# Nanobody changes against a carboxypeptidase regulatory-like domain

The target was a carboxypeptidase regulatory-like domain-containing protein from Pigmentiphaga litoralis.

Target sequence: MTMTLRISLVLATTAVLWGVMPAQALEAKRAGAIEYVSGGVGDEERAQLNEVRARYNFHLTMAQAGGEYLEGVQVRLTPARQGDKVIEARAEGPQFFAKLPPGEYLLSATYQGKVQSQKVSIANDASANLTLFWPNEGAGKGK

Starting nanobody, numbered sequentially along the chain: DVQLQASGGGSVQAGGSLRLSCVASQNNIRDYEMGWYRQVPGSQRERVALIVGDDTIYAGSVEGRFTISRDNAKNSIYLQMNNLKPEDSAVYYCRAFLGKSYWGQGTQVTVSS

This is the structural model for those sequences.
């Protein structure tokens, strides 16, 4: 009589069916109490970010001066209000969306040891949309 | 590794002024988050002022009275403290941050009423 070891064959076929789920779905993350999402490498991630954009009131895009989008930027948002913790995250693509409480922040974004900054004000029921640019490493090395 | 040397603390009467200085061993401090923090015994160290690039933020309790500045040529940051109050009494520390924190030695500020 065929034993239940045929279960492993059934599981294998079931795993194939379950394997059609998207492998690159963007995942909301937390930095302390702050929800954020980052990505935008490729068309699929950009589409997912566009779908959730309205859930977040802070939208940051990061690129080099030539227009090339960056990933791996260290993002820090320092609230001006004392007692509130610094929000720290590594951006996993050129876009970084966060749900920030109202208040004043200093944005500090570091790419390859070079910092870009901007003062950010989040008002009730309003969004901040920012783009930061880094100089191209090769811009001064022409020939 | 960044080494930081803070100075300029002292005793003043309320309403007085002091200027703190912090010299960094690393050149090119413009790529660091630079700041001043203070600590009263029994409390956690609190952020007073932060400067990153050309942008600054201040604690609400000191805004309008304190000014942070950076002189890249002297590899230094400063804290100008005006209209000092007794509650400003603390040990003041400078900090440099780029991936990790580097702290200076504290300098005591004492404001008497």
């Amino acid at each position: 009589m065929t034993m239940t070891l045929r279960i492993s064959l059934v599981l294998a076929t079931t795993a194939v069916l379950w394997g059609v789920m998207p492998a690159q779905a963007l995942e909301a993350k937390r930095a302390g109490a702050i929800e954020y999402v980052s990505g935008g490498v490729g068309d699929e991630e950009r589409a997912q970010l566009n779908e959730v954009r309205a859930r977040y009131n802070f939208h940051l895009t990061m690129a080099q001066a030539g227009g090339e989008y960056l990933e791996g930027v260290q993002v820090r948002l320092t609230p001006a209000r004392q007692g509130d913790k610094v929000i720290e995250a590594r951006a996993e693509g050129p876009q970084f969306f966060a749900k920030l409480p109202p208040g004043e922040y200093l944005l500090s974004a570091t790419y390859q040891g070079k910092v870009q900054s901007q003062k950010v004000s989040i008002a009730n029921d309003a969004s901040a949309n920012l783009t930061l640019f880094w100089p191209n490493e090769g811009a001064g090395k022409g020939k | 590794d960044v080494q930081l040397q803070a100075s300029g603390g002292g005793s003043v009467q309320a309403g007085g002024s002091l200027r703190l200085s912090c010299v960094a061993s690393q050149n090119n401090i413009r790529d660091y988050e630079m700041g001043w923090y203070r600590q009263v015994p029994g409390s956690q160290r609190e952020r007073v002022a932060l400067i990153v690039g050309d942008d600054t933020i201040y604690a609400g309790s000191v805004e309008g009275r304190f000014t942070i500045s950076r002189d890249n040529a002297k590899n230094s940051i400063y804290l100008q403290m005006n209209n000092l109050k007794p509650e400003d009494s603390a040990v003041y520390y400078c900090r440099a941050f780029l991936g990790k924190s580097y702290w200076g030695q504290g300098t005591q500020v004492t404001v008497s009423s």

Nothing was measured experimentally; all structures and binding effects were predicted by computation.

## 1. E33H

E33H, in CDR1, was predicted to be severely damaging. Binder Glu33 had lain against target Arg76 and Ser108, forming a salt bridge to the arginine and a hydrogen bond to the serine. Histidine gave no reliable model of the complex, suggesting that the negative charge mattered. The starting design remained the reference.

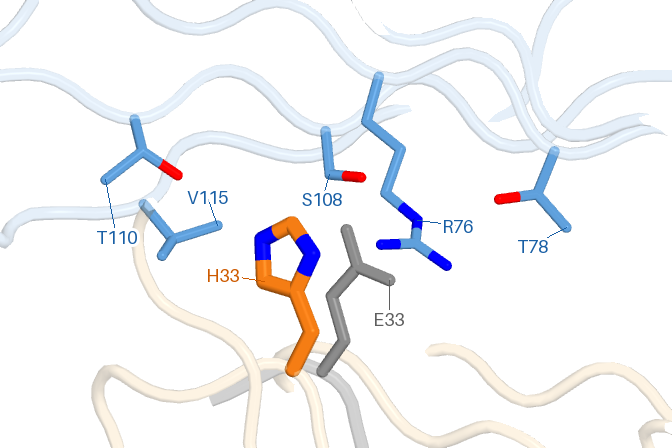
E33H near target Arg76, Ser108 and Thr110, with the old side chain gray, the new one orange and target residues blue. Dashes in these pictures mark polar contacts in a single prediction; a bond that most other predictions lack is treated as absent in the text.

## 2. F97Y

F97Y, in CDR3, left computed binding essentially unchanged. Binder Phe97 rested against target Arg76, and tyrosine kept this contact while adding a hydrogen bond to it. The bond brought no evident benefit, and Phe97 was retained.

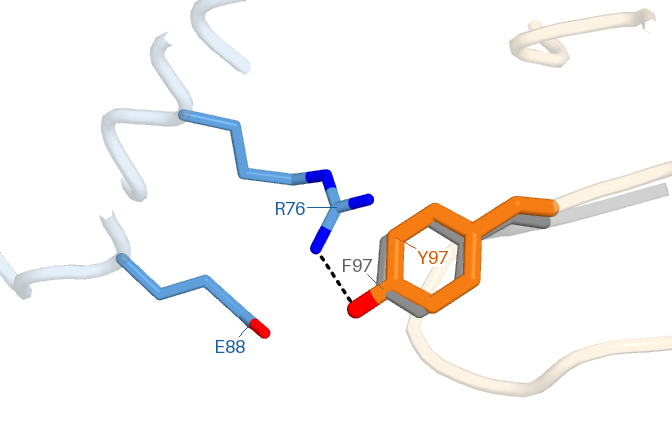
F97Y with target Arg76 and Glu88.

## 3. A59L

The CDR2 change A59L was predicted to be tolerated. Alanine and leucine both contacted target Gln82, a polar loop residue that probably offered little to a larger hydrophobic group. The reference kept Ala59.

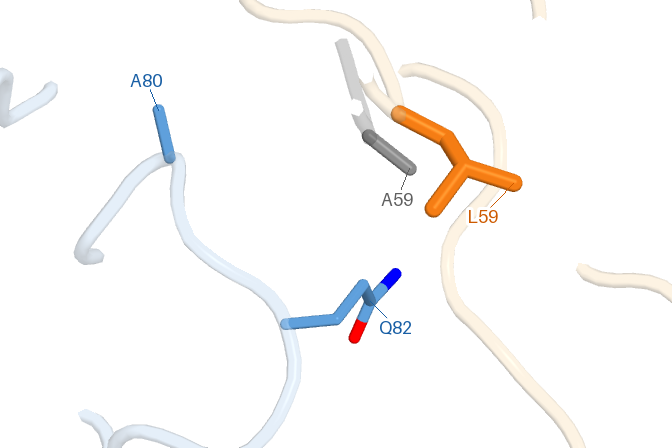
A59L beside target Ala80 and Gln82.

## 4. L98I

With L98I in CDR3, predicted binding stayed about the same. Binder Leu98 only grazed target Thr110 and Gly113, and isoleucine grazed just the glycine. The position appeared peripheral, and the change was not adopted.

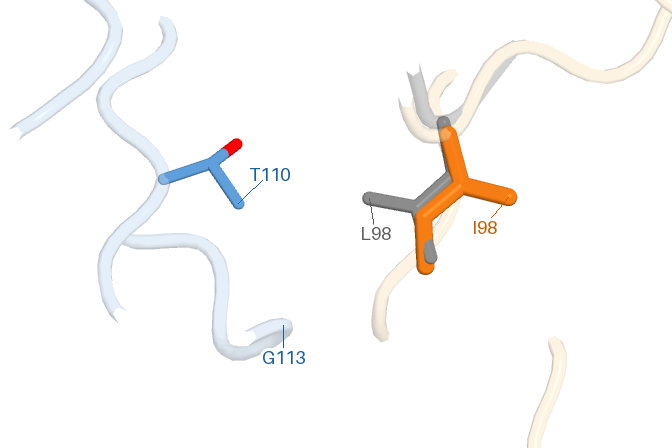
L98I with target Thr110 and Gly113.

## 5. D55N

D55N, in CDR2, was predicted to improve binding. Binder Asp55 had contacted target Leu106 and Gln118 and hydrogen-bonded to Ser117. Asparagine preserved these interactions, reached target Lys119 and added a hydrogen bond to the Ser117 backbone. Its amide can donate hydrogen bonds, unlike a carboxylate, which may explain the better match to this strand. This candidate became the reference.

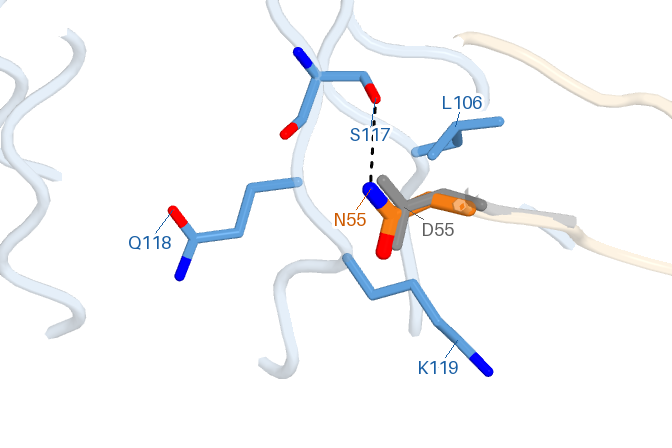
D55N alongside target Leu106, Ser117, Gln118 and Lys119.

## 6. G53P

Computed binding fell sharply with G53P in CDR2. Binder Gly53 had made only slight contact with target Ser117, yet proline yielded no dependable pose. Proline restricts the backbone and lacks an amide hydrogen, so it may have distorted the loop beside the target strand. The change was discarded.

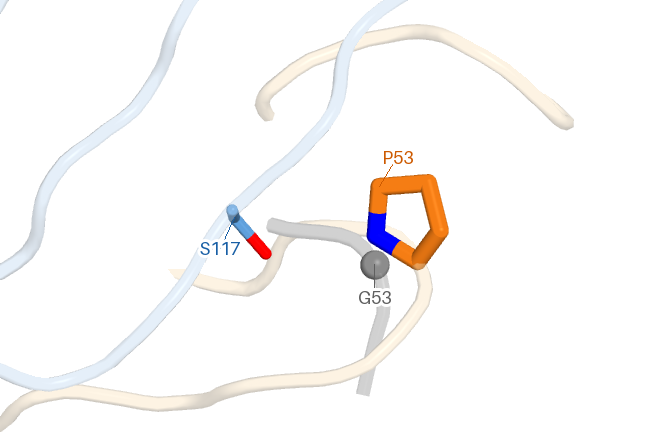
G53P next to target Ser117.

## 7. L50G

The candidate carrying L50G in CDR2 was predicted to bind more weakly. Binder Leu50 had covered target Thr78 and Leu106, whereas glycine scarcely reached Leu106. New contacts from binder Asp31, Val52 and Ile57 to target Val115, Ser108 and Tyr105, respectively, apparently did not make up for the missing hydrophobic side chain. Leu50 was kept.

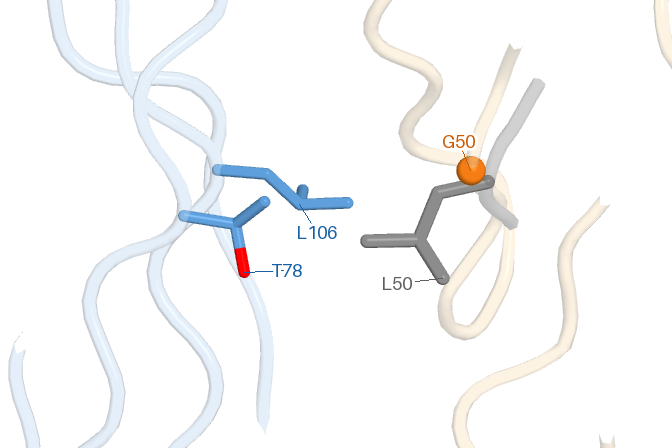
L50G opposite target Thr78 and Leu106.

## 8. N55W

N55W, in CDR2, was predicted to impair binding severely. Binder Asn55 had hydrogen-bonded to target Ser117 among contacts with Leu106, Gln118 and Lys119, but tryptophan could not be modelled in a reliable complex. A bulky indole was probably unsuited to a site that had accepted compact aspartate and asparagine. The reference stood.

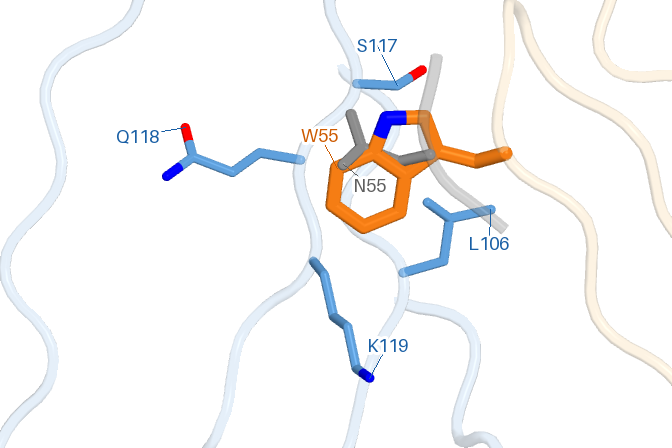
N55W with target Leu106, Ser117, Gln118 and Lys119.

## 9. Y32W

Y32W, in CDR1, lowered computed binding greatly. Binder Tyr32 had only brushed target Val115, and tryptophan made no consistent target contact. Neighbouring binder Glu33 lost its packing against target Arg76 and Ser108 and its hydrogen bond to the serine. The larger ring may have disturbed the loop, and it was rejected.

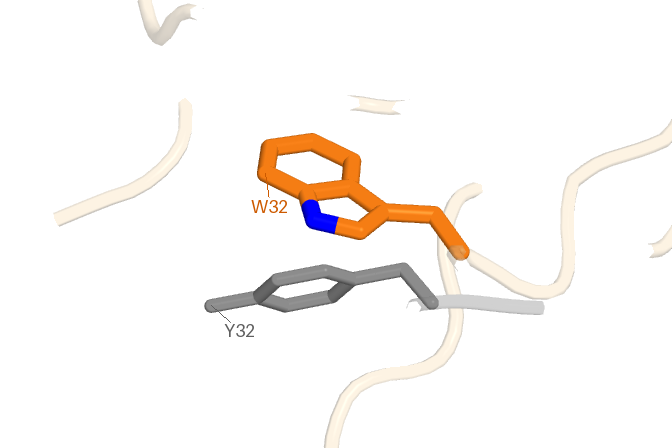
Y32W, with no target residue close enough to be drawn.

## 10. D31G

The CDR1 change D31G was predicted to be damaging. In the reference, binder Asp31 lay against target Lys114; glycine lost that contact and made only a marginal one with Val115. Removing an acidic side chain from beside the lysine was the likely cost, and Asp31 stayed.

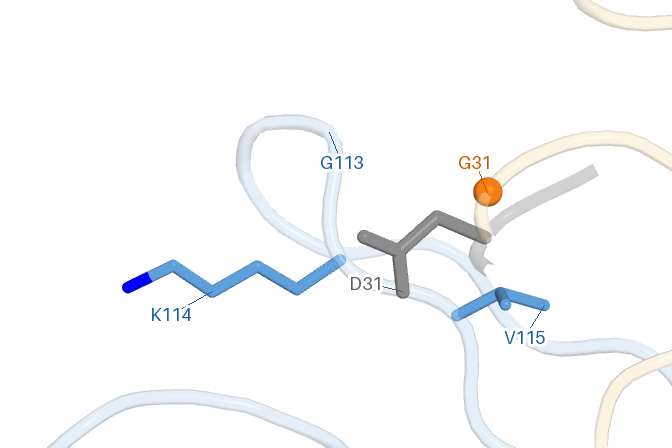
D31G near target Gly113, Lys114 and Val115.

## 11. G53Q

G53Q, in CDR2, was predicted to be advantageous. Where glycine had hardly met target Ser117, glutamine lay along Val115 and Gln116 and hydrogen-bonded to the backbones of Val115 and Ser117 and to the Ser117 side chain. Binder Asp31 and Val52 also gained contacts with target Val115 and Ser108, respectively. A flexible amide side chain seemed well suited to the strand's available backbone groups. This candidate, which also carried D55N, became the reference.

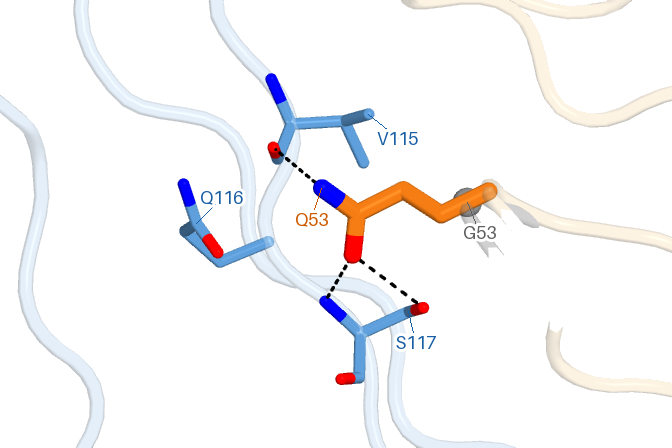
G53Q along target Val115, Gln116 and Ser117.

## 12. R30Y

With R30Y in CDR1, the nanobody was predicted to bind far more weakly. Arginine and tyrosine each only skimmed target Val115, so their own contacts did not explain the result. Adjacent binder Asp31, however, lost its packing on target Val115 and its hydrogen bond to that residue's backbone, suggesting an indirect effect on the loop. Arg30 was retained.

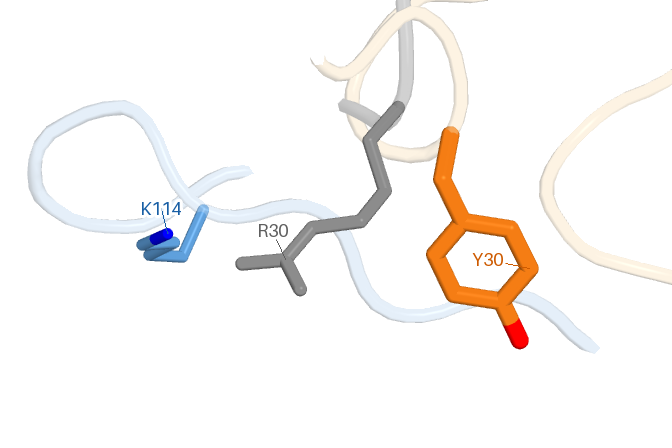
R30Y with target Lys114.

## 13. Y58V

Y58V, in CDR2, made no appreciable difference to computed binding. Both residues had only faint contact with target Ala80, so the ring appeared dispensable at the interface. A new hydrogen bond from binder Ser61 to target Gln82 gave no clear advantage, and the change was not carried forward.

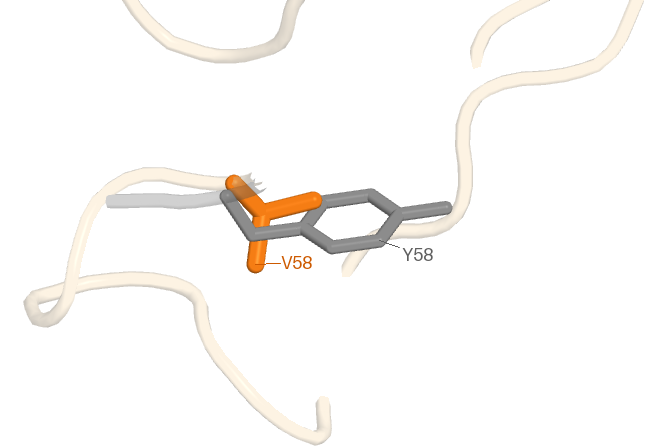
Y58V, with no target residue near enough to be shown.

## 14. L50I

L50I, in CDR2, was predicted to be tolerated, without a gain. Isoleucine kept the contact with target Leu106 but not Thr78, and binder Ile57 reached target Tyr105. A hydrophobic side chain of similar size apparently sufficed. Binder Glu33 lost its packing on target Arg76 and Ser108 and its hydrogen bond to the serine, so those losses alone probably did not explain the Y32W result. The reference was unchanged.

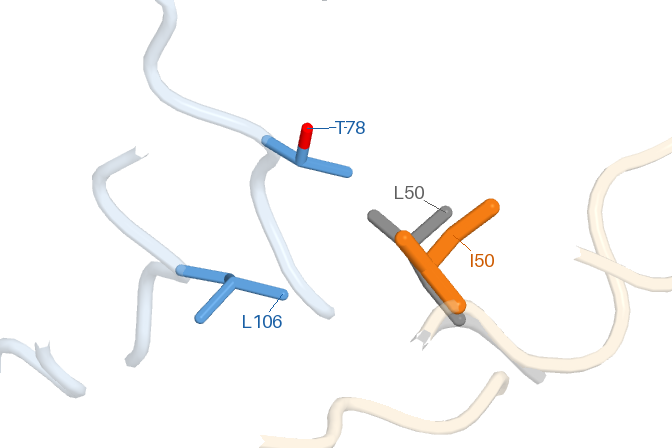
L50I facing target Thr78 and Leu106.

## 15. E33L

Computed binding went down steeply with E33L in CDR1. Leucine could reproduce neither the salt bridge to target Arg76 nor the hydrogen bond to Ser108, and no trustworthy pose emerged. Together with E33H, this pointed to a need for the carboxylate, and Glu33 was kept.

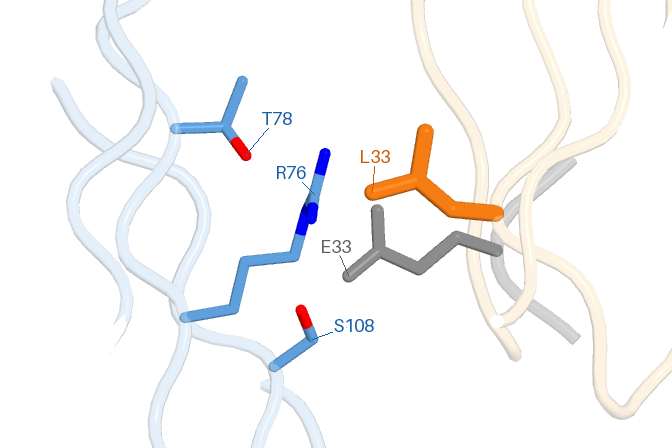
E33L near target Arg76, Thr78 and Ser108.

## 16. L50R

The CDR2 change L50R was predicted to be highly damaging. Leucine had sat against target Thr78 and Leu106, while arginine left the binding pose unresolved. A long, charged side chain was probably hard to bury on this largely nonpolar patch. The candidate was dropped.

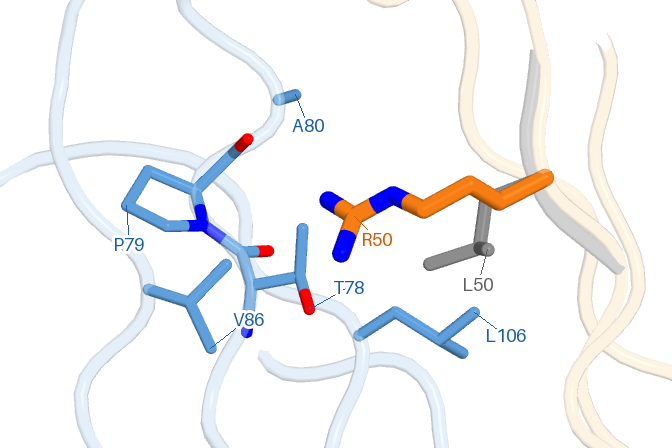
L50R laid onto the earlier design's pose, with target Thr78, Pro79, Val86 and Leu106.

## 17. D31I

D31I, in CDR1, was predicted to impair binding greatly. In this reference, binder Asp31 contacted target Lys114 and Val115, with a salt bridge to the lysine and a hydrogen bond to the valine backbone. Isoleucine held no stable target contact, and binder Glu33 lost its packing on target Arg76 and Ser108 and its hydrogen bond to the serine. New contacts from binder Tyr32 to target Val115 and binder Arg47 to the target Ala80 backbone did not compensate. As with glycine, losing the acid probably mattered, and the change was rejected.

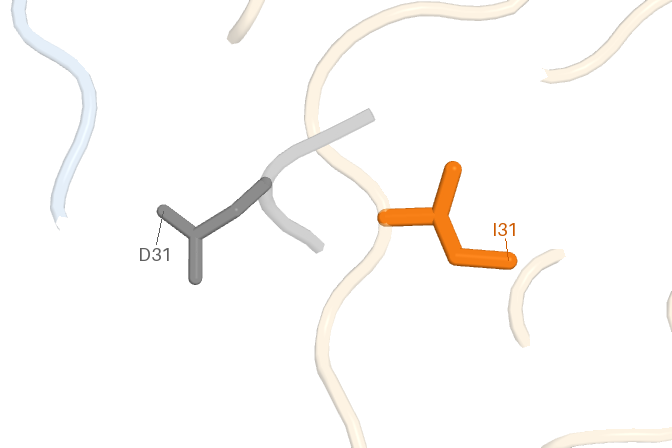
D31I with the old binder laid onto the new pose and no target residue close enough to be drawn.

## Final design and target preferences

The best design combined D55N and G53Q. Its interface was modelled with confidence, and it was predicted to bind more tightly than the starting nanobody.

Final sequence: DVQLQASGGGSVQAGGSLRLSCVASQNNIRDYEMGWYRQVPGSQRERVALIVQDNTIYAGSVEGRFTISRDNAKNSIYLQMNNLKPEDSAVYYCRAFLGKSYWGQGTQVTVSS

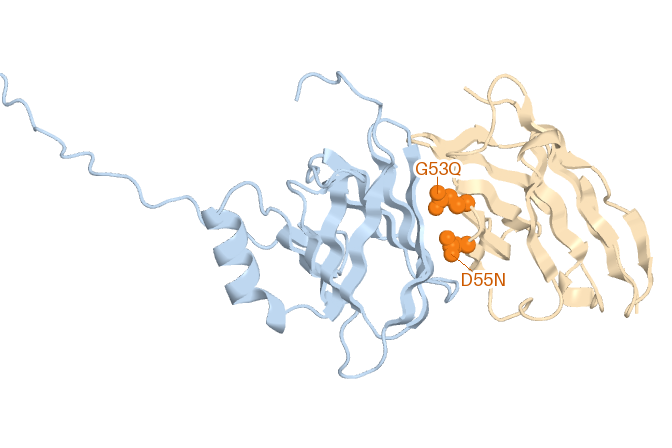
The final complex, with the target pale blue, the binder pale orange and the side chains that differ from the start as orange spheres.

The predictions favored acidic CDR1 residues opposite the target's basic ones: binder Asp31 at Lys114, and binder Glu33 at Arg76 and Ser108. In CDR2, they favored amides at binder positions 53 and 55, hydrogen-bonding to the target strand from Val115 to Ser117. Binder position 50 suited leucine or isoleucine, which covered target Leu106 together with binder Val52 and Ile57. Binder Arg47 and Glu46, never varied, added hydrogen bonds to the target's Pro79 to Gln82 stretch.

The changes tried at binder positions 58, 59, 97 and 98 had little computed effect. The predictions argued against removing either CDR1 acid, against glycine or arginine at 50, and against proline at 53 or tryptophan at 55. They also disfavored tyrosine at 30 and tryptophan at 32, where residues with little target contact appeared to support their neighbours.